Student: The target is GrlR, a negative regulator from Enterobacterales, possibly just one domain of it: MKDGIYRVTFDSNQNDYGFGIVTVRNGSINGGDHTCYYQGVFVGDKVDLRVVTYNKNNTSVFGDLDKFNLDLSFREMPGGAVFDGCVSGRSDLKLKGSMHFLDDAV

The starting binder is an antibody Fv: VH: QVQLVQSGAEVKKPGASVKVSCKASGYTFRWNAFHWVRQAPGQGLEWMGETISAYGVTTYNEKFKGKATMTRDTSTSTAYMELSSLRSEDTAVYYCTIRDLFDLELDYWGQGTLVTVSS VL: DIVMTQTPLSLSVTPGQPASISCRSSQSLLDSSGNNNLEWYLQKPGQSPKLLIYKASDRASGVPDRFSGSGSGTGFTLKISRVEAEDVGVYYCFQVTMYTATFGGGTKLEIK

Predicted structure:
Amino acid sequence: MKDGIYRVTFDSNQNDYGFGIVTVRNGSINGGDHTCYYQGVFVGDKVDLRVVTYNKNNTSVFGDLDKFNLDLSFREMPGGAVFDGCVSGRSDLKLKGSMHFLDDAV
Amino acid sequence: QVQLVQSGAEVKKPGASVKVSCKASGYTFRWNAFHWVRQAPGQGLEWMGETISAYGVTTYNEKFKGKATMTRDTSTSTAYMELSSLRSEDTAVYYCTIRDLFDLELDYWGQGTLVTVSS
Amino acid sequence: DIVMTQTPLSLSVTPGQPASISCRSSQSLLDSSGNNNLEWYLQKPGQSPKLLIYKASDRASGVPDRFSGSGSGTGFTLKISRVEAEDVGVYYCFQVTMYTATFGGGTKLEIK
Repeated sequence: MKDGIYRVTFDSNQNDYGFGIVTVRNGSINGGDHTCYYQGVFVGDKVDLRVVTYNKNNTSVFGDLDKFNLDLSFREMPGGAVFDGCVSGRSDLKLKGSMHFLDDAV
Repeated sequence: QVQLVQSGAEVKKPGASVKVSCKASGYTFRWNAFHWVRQAPGQGLEWMGETISAYGVTTYNEKFKGKATMTRDTSTSTAYMELSSLRSEDTAVYYCTIRDLFDLELDYWGQGTLVTVSS
Repeated sequence: DIVMTQTPLSLSVTPGQPASISCRSSQSLLDSSGNNNLEWYLQKPGQSPKLLIYKASDRASGVPDRFSGSGSGTGFTLKISRVEAEDVGVYYCFQVTMYTATFGGGTKLEIK
């Protein structure tokens, strides 16, 4: 995965969606949206992404879950990557998304 | 049953524009890419770019940046490609294709649209 | 930029005999998960292209098992174990990276 700043867009299977910004740097991925922040490390094409709600007036794309991990798999494509996975320990809570390269980080 | 139906053949003069449409049926647009591929007479295939249906994100082959504009309308299940400032070298068959972004075994192609640019 | 080179440019095959088509990339197509991002397409005369193989070796939906793909990194091969009359056309390899996607130049297969 190329280092840089990416726009992310994603859907849950709970009929919700989101979009945010992440930075990829030296095999780490960190970022957030207006509701949550995310932290993770790539191991090959996989990330165990920690997601934490910081905005108590909003909910995540999985409703009342305000802190959880996502087991994500990534595949590169022109302009960025796509990803899918589930909440760790909850294979019924699924997510699909894409990330699009915006710019280098400083 | 998935079908992609492209707009009909076009004859244009140099300097004009053309907009090719590609309407899909039997497929729910979300986590798929539309690719546009051209084939000049007697030539091979050339990838022009892609649009991801979910949020309309487009990535162009560098060669076609500023020449092609690719969009989609999820409510009508239709992808579009517009070519500007047409030249005789733009004479080609233009294909649209759908690739599912997660079920990689799935592949669907339109019938192609011949665009002829002549004075 | 990734250059995709196919060999041969054309071949003529007696029906029932095997065929082999090579594709070489200027850069490795192996991603960080160990997948080879290489596809094979067939364009039959007068038809749109159709996916045969993805991830270098996996057959697309509805593709007969006489078609097989192999290779890794920079060198790839499409094999047809027993060529049939319906296999006539132009075969293309195709690569996808984060930066761009590229077709090979094509290999025309004809029946003797």

Where does it sit?

Tutor: On strands carrying Arg7, Thr9, Asp11, Arg75, Val82 and Lys96, and on the loop around Pro78. Numbering is sequential along each chain. HC and LC mark the binder's heavy and light chains; other numbered residues are the target's. All structures and outcomes here are computed, not measured.

Student: What about LC Asp31 to Asn with LC Asn37 to Trp? Neither original makes steady contact.

Tutor: This variant is expected to enhance affinity and becomes the parent sequence. LC Asn31 hydrogen-bonds to Asp45, and LC Trp37 lies against Arg75. Removing a charge near an acid and adding an aromatic surface may both help.

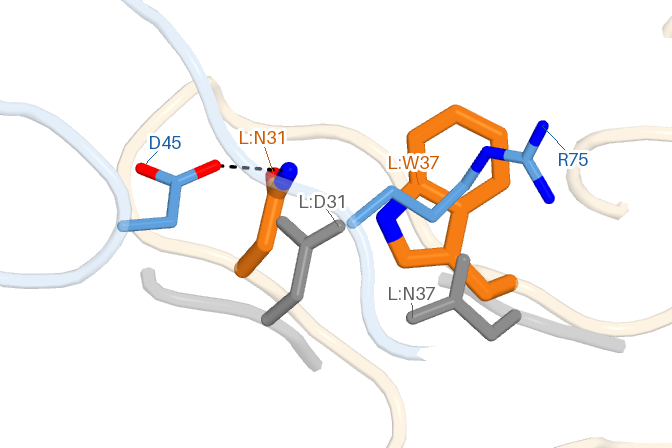
LC Asp31 to Asn and LC Asn37 to Trp near Asp45 and Arg75, with old side chains gray (overlaid on the new pose), new ones orange and target residues blue. Throughout, dashed lines are the polar contacts of just the one model drawn; some don't hold up in repeat predictions, and the text doesn't count them.

Student: Next, LC Ser32 to Tyr and LC Met98 to Leu. The serine hydrogen-bonds to Asp45; the methionine contacts Lys2, Glu76, Gly80 and Phe101.

Tutor: It is far inferior by the score, with no reliable pose. Tyrosine may be too bulky, or branched leucine may fit worse than flexible methionine.

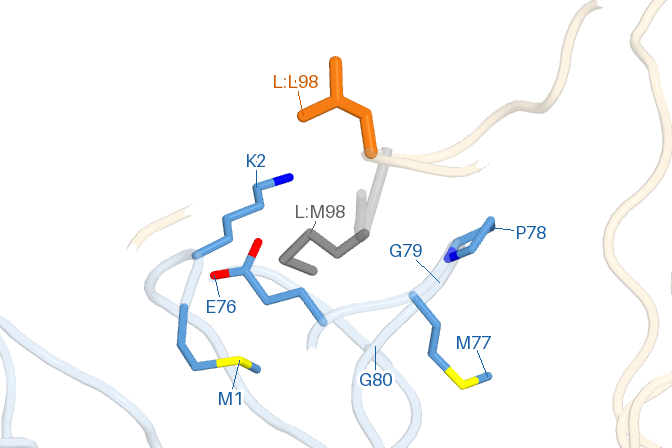
LC Met98 to Leu beside Lys2 and Glu76 through Gly80.

Student: And HC Trp31 to Gln with LC Ala101 to Val? The tryptophan covers Thr9 through Asp11 and Lys96 through Ser98; the alanine grazes Pro78.

Tutor: Affinity is expected to fall sharply, and the placement is uncertain. Glutamine probably cannot replace that broad ring, though valine may contribute.

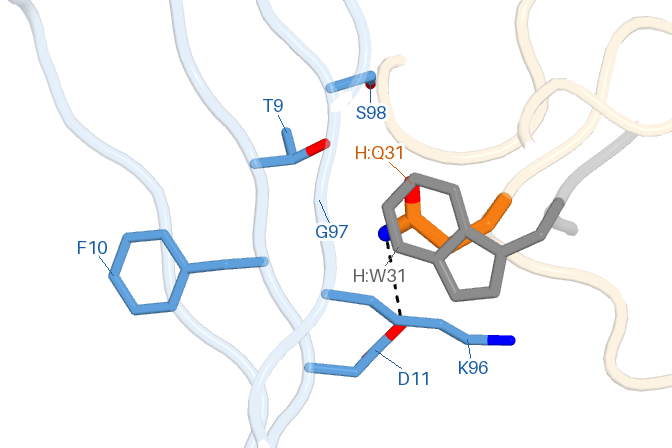
HC Trp31 to Gln near Thr9, Asp11 and Lys96.

Student: Now HC Glu50 to Phe, HC Tyr55 to Gln and LC Thr97 to Asn. The glutamate touches Pro78, the tyrosine spans Arg7 through Thr9, Ser98 and His100, and the threonine skims Glu76 through Pro78.

Tutor: Far superior by the score, this becomes the parent sequence. HC Phe50 packs against Met77 and Pro78, plausibly suiting their nonpolar surfaces. HC Gln55 hydrogen-bonds to Thr9, Ser98 and the Arg7 backbone, while LC Asn97 remains peripheral.

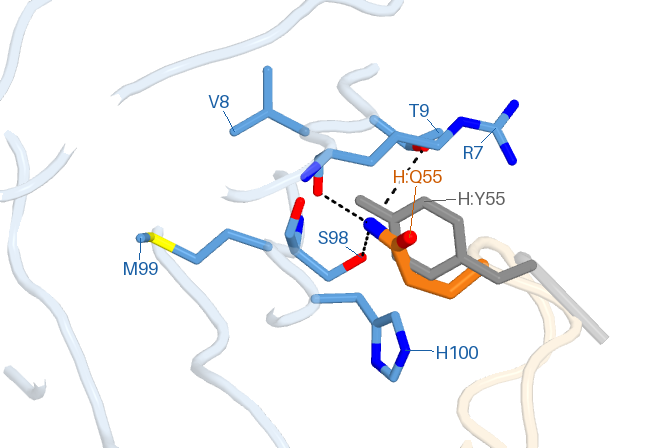
HC Tyr55 to Gln near Arg7, Thr9, Ser98 and His100.

Student: What if HC Phe50 goes to Glu and HC Gln55 to Tyr, trading those contacts?

Tutor: That is expected to reduce affinity. HC Glu50 reaches only Pro78, and HC Tyr55 again lies across the strands. Since LC Asn97 stays, the heavy-chain pair evidently contributed to the previous gain.

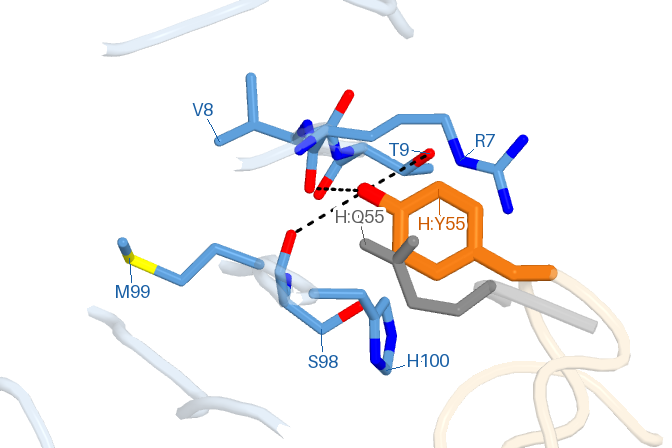
HC Gln55 to Tyr near Arg7, Thr9, Ser98 and His100.

Student: Consider HC Leu101 to Trp and LC Trp37 to Glu. Both originals contact Arg75, and the leucine also meets Val82.

Tutor: The variant is much inferior by the score and cannot be placed confidently. Crowding on the heavy chain or lost aromatic packing on the light could be responsible.

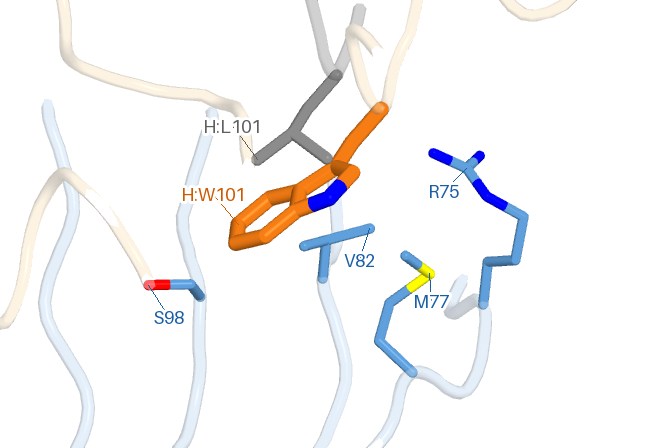
HC Leu101 to Trp near Arg75, Met77 and Val82.

Student: How about HC Phe50 to Glu with HC Gln55 to Asp? The ring sits on Met77 and Pro78; the glutamine bonds to Arg7, Thr9 and Ser98.

Tutor: This is expected to enhance affinity, and it is the new parent sequence. The pose shifts, HC Glu50 has no steady contact, and HC Asp55 forms a salt bridge with Arg7. The earlier variant with HC Glu50 and HC Tyr55 differs only at position 55, so aspartate outperforms tyrosine there, probably through charge pairing.

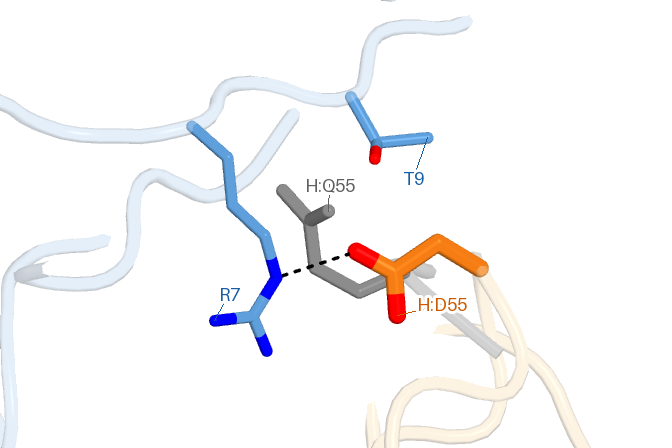
HC Gln55 to Asp near Arg7 and Thr9, with the old binder overlaid on the new pose.

Student: Then HC Arg30 to Tyr and LC Tyr99 to Asp? The arginine pairs with Asp11, and the tyrosine rests on Phe101.

Tutor: By the score, that is inferior. HC Tyr30 meets Tyr17, LC Asp99 just brushes Pro78, and the binder moves. The salt bridges to Asp11 and Arg7 both disappear, a likely cost.

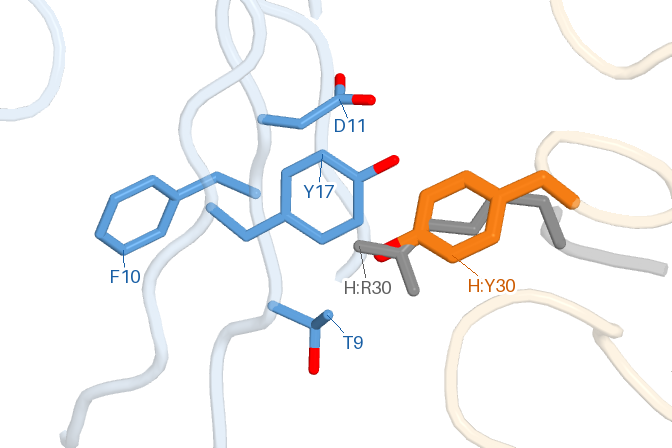
HC Arg30 to Tyr near Asp11 and Tyr17.

Student: What of HC Asp55 to Glu, LC Val96 to Thr and LC Tyr99 to Lys? The originals contact Arg7, Pro78 and Phe101, respectively.

Tutor: Together they are expected to reduce affinity. Yet all those contacts survive, with added hydrogen bonds to Thr9 and the Leu102 backbone, so the contacts do not explain it.

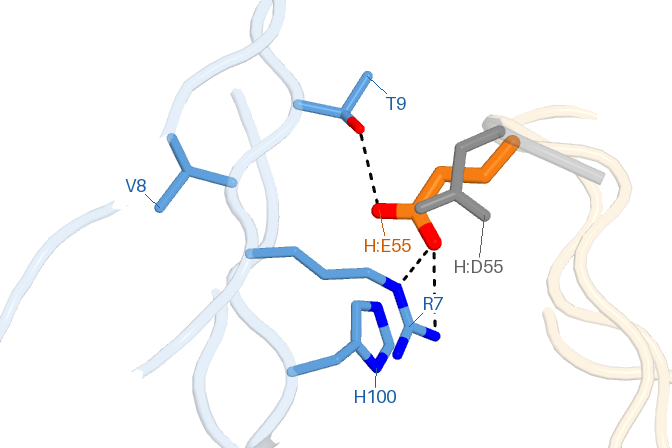
HC Asp55 to Glu near Arg7, Thr9 and His100.

Student: Next are HC Phe102 to Tyr, LC Asn31 to His and LC Ser33 to Pro. The phenylalanine packs against Val82 and Lys96; the other two now hydrogen-bond to Glu76, the serine also to Met1.

Tutor: Expected affinity is about unchanged, so the parent sequence stays. HC Tyr102 keeps the packing and adds hydrogen bonds to the Phe83 and Gly97 backbones. LC His31 still bonds to Glu76, while LC Pro33 loses contact. Gains and losses may cancel.

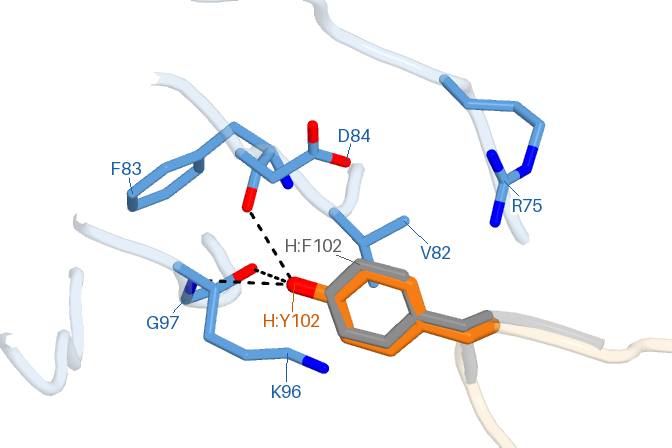
HC Phe102 to Tyr near Val82, Phe83, Lys96 and Gly97.

Student: And HC Asp55 to Tyr, LC Asn31 to Asp and LC Trp37 to Asn? The originals engage Arg7, Glu76, and Glu76 through Pro78, respectively.

Tutor: A large reduction in affinity is expected. In a shifted pose, HC Tyr55 touches Arg7 without a salt bridge, LC Asp31 loses contact, and LC Asn37 scarcely reaches Glu76. Acidic Glu76 may disfavor another acid nearby.

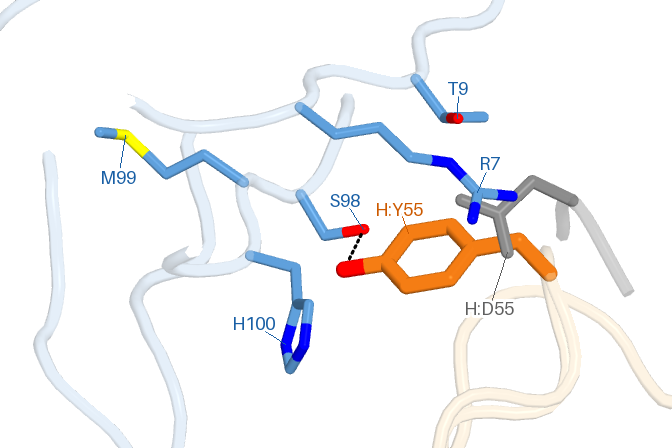
HC Asp55 to Tyr near Arg7, Ser98 and His100.

Student: Suppose HC Leu101 goes to Ala and HC Phe102 to Leu. They currently cover Met77, and Val82 and Lys96, respectively.

Tutor: That is far inferior by the score, with no dependable pose. Both side chains shrink, probably leaving this largely nonpolar patch poorly filled.

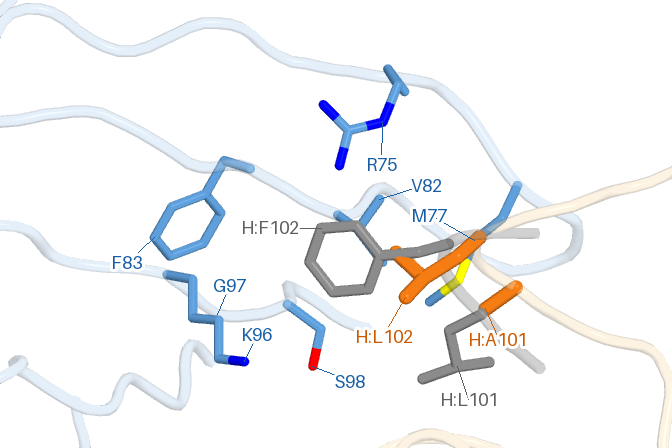
HC Leu101 to Ala and HC Phe102 to Leu near Met77, Val82 and Lys96.

Student: What about HC Arg30 to Thr, HC Phe102 to Ala and LC Ser32 to Ala? The arginine pairs with Asp11, the ring meets Val82 and Lys96, and the serine grazes Met1 and Lys2.

Tutor: Expected affinity drops steeply, and no convincing pose emerges. Losing the charge and the ring probably matters more than losing the serine.

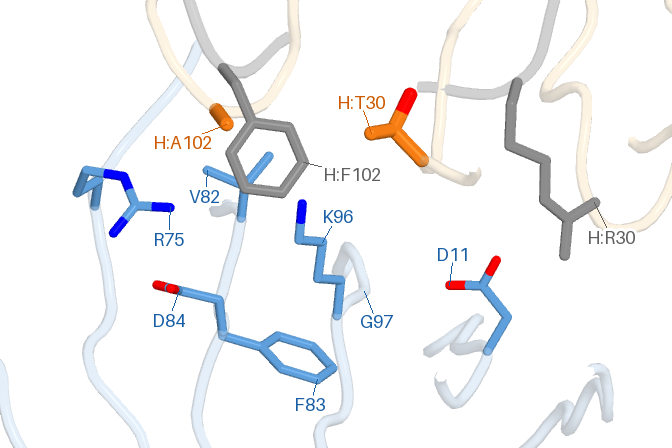
HC Phe102 to Ala and HC Arg30 to Thr near Asp11, Val82 and Lys96.

Student: Now HC Trp31 to Leu with LC Tyr99 to Ile. The tryptophan spans the Thr9 and Lys96 strands; the tyrosine touches Phe101.

Tutor: This one is inferior by the score. HC Leu31 retains only Lys96 and Gly97, and LC Ile99 loses contact. Being hydrophobic seems insufficient without a ring's breadth.

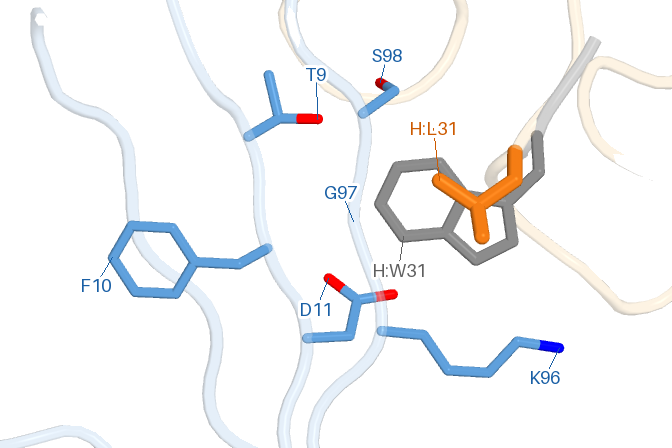
HC Trp31 to Leu near Thr9, Asp11, Lys96 and Gly97.

Student: Then HC Arg30 to Lys, HC Asp55 to Leu and HC Phe102 to Ala? The originals supply the Asp11 and Arg7 salt bridges and packing on Val82 and Lys96.

Tutor: The combination is expected to reduce affinity greatly, leaving the pose unresolved. Lysine keeps its charge, so the missing acid and ring are likelier causes.

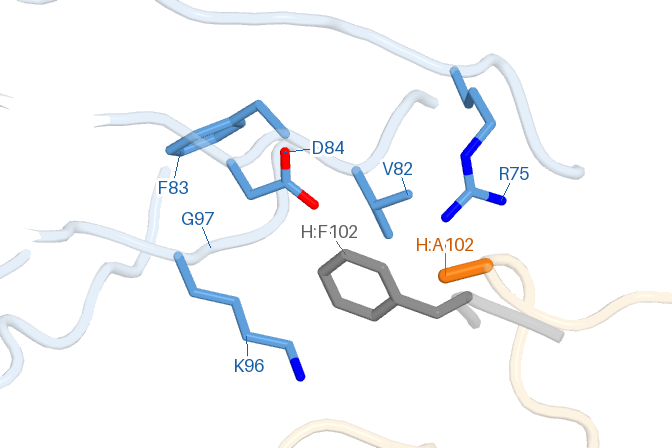
HC Phe102 to Ala near Val82 and Lys96, with the variant overlaid on the earlier pose.

Student: How do HC Ile52 to Lys, HC Asp55 to Gln and LC Val96 to Ile fare? The originals contact His100, Arg7 and Pro78, respectively.

Tutor: They are far inferior by the score. The binder shifts: HC Lys52 and LC Ile96 meet Met77 and Pro78, and HC Gln55 bonds to the Ser98 backbone. Glutamine served in an earlier parent sequence, so its neighbors may matter alongside the lost salt bridge.

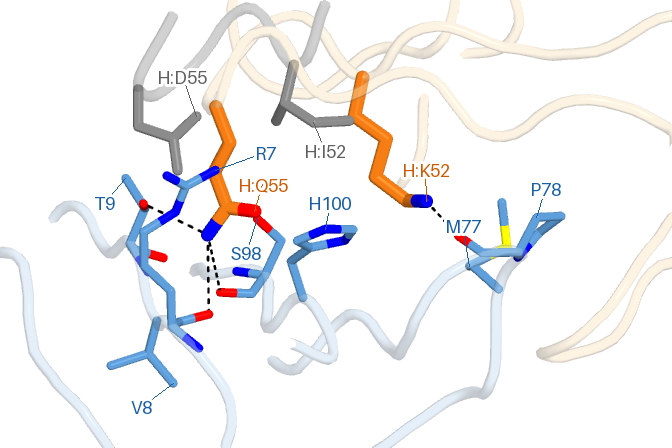
HC Asp55 to Gln and HC Ile52 to Lys near Arg7, Met77, Pro78 and Ser98.

Student: And HC Asp55 to Gly, HC Leu101 to Gly and LC Asn31 to Arg? The originals engage Arg7, Met77 and Glu76, respectively.

Tutor: Affinity is expected to be much lower, with no trustworthy placement. The glycines remove contacting side chains and may loosen their loops.

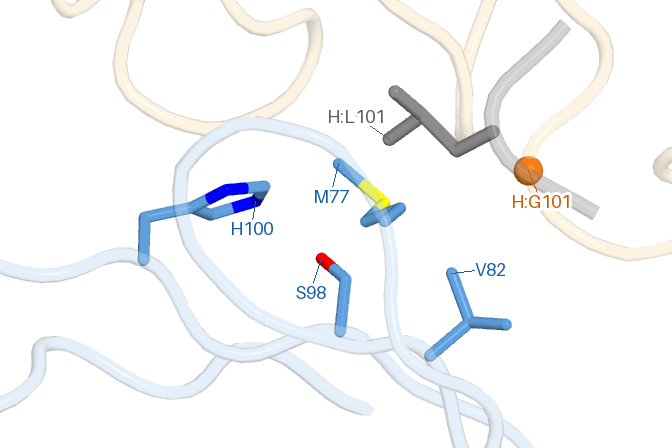
HC Leu101 to Gly near Met77 and Val82.

Student: What about HC Arg30 to Lys, HC Asp55 to Ala and LC Ser33 to Arg? The first two pair with Asp11 and Arg7; the serine bonds to Met1 and Glu76.

Tutor: The score puts this far below the parent sequence. HC Lys30 preserves its salt bridge, but in a shifted pose HC Ala55 touches His100 and LC Arg33 meets Asp45. Losing the links to Arg7 and Glu76 plausibly hurts.

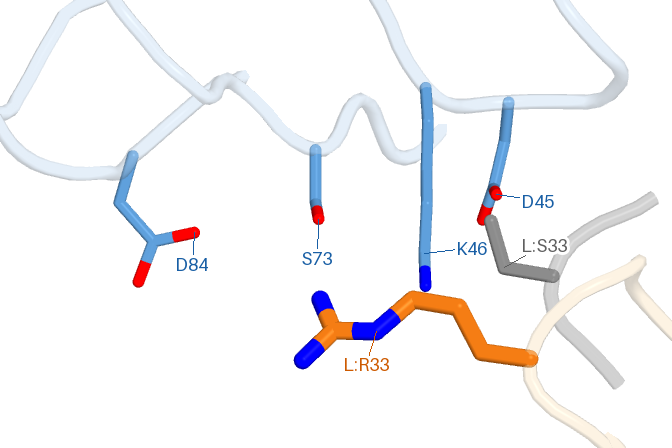
LC Ser33 to Arg near Asp45 and Lys46, with the old binder overlaid on the new pose.

Student: Which design is best overall?

Tutor: The one carrying HC Asp55, LC Asn31, LC Trp37 and LC Asn97, far superior to the start by the score and with a confidently predicted interface: VH: QVQLVQSGAEVKKPGASVKVSCKASGYTFRWNAFHWVRQAPGQGLEWMGETISADGVTTYNEKFKGKATMTRDTSTSTAYMELSSLRSEDTAVYYCTIRDLFDLELDYWGQGTLVTVSS VL: DIVMTQTPLSLSVTPGQPASISCRSSQSLLNSSGNNWLEWYLQKPGQSPKLLIYKASDRASGVPDRFSGSGSGTGFTLKISRVEAEDVGVYYCFQVNMYTATFGGGTKLEIK

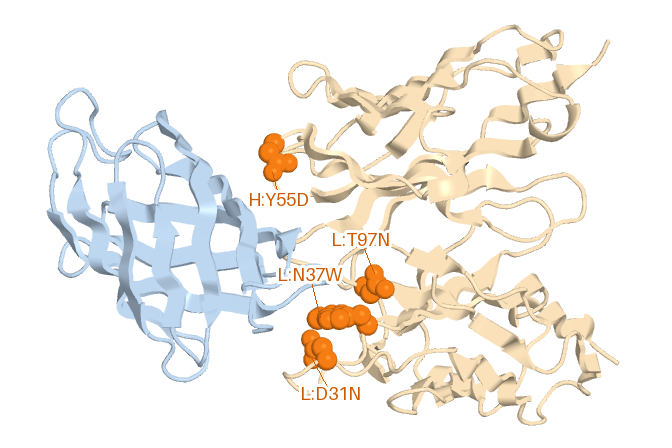
The final complex, with the target pale blue, the binder pale orange and side chains differing from the start as orange spheres.

Student: So what does this target want?

Tutor: The predictions favor complementary charges, with HC Asp55 facing Arg7 and HC Arg30 facing Asp11. They favor broad rings: HC Trp31 across the strands, phenylalanine or perhaps tyrosine at HC 102 against Val82 and Lys96, and LC Trp37 along Glu76 through Pro78. Medium-sized nonpolar side chains at HC Leu101 and LC Met98 suit Met77 and Phe101, while neutral hydrogen-bonding groups at LC 31 and 33 suit Glu76. They disfavor shrinking those rings, breaking the charge pairs, an acid at LC 31, or large size changes at HC 101. Because changes came in groups, most single-position preferences remain inferences.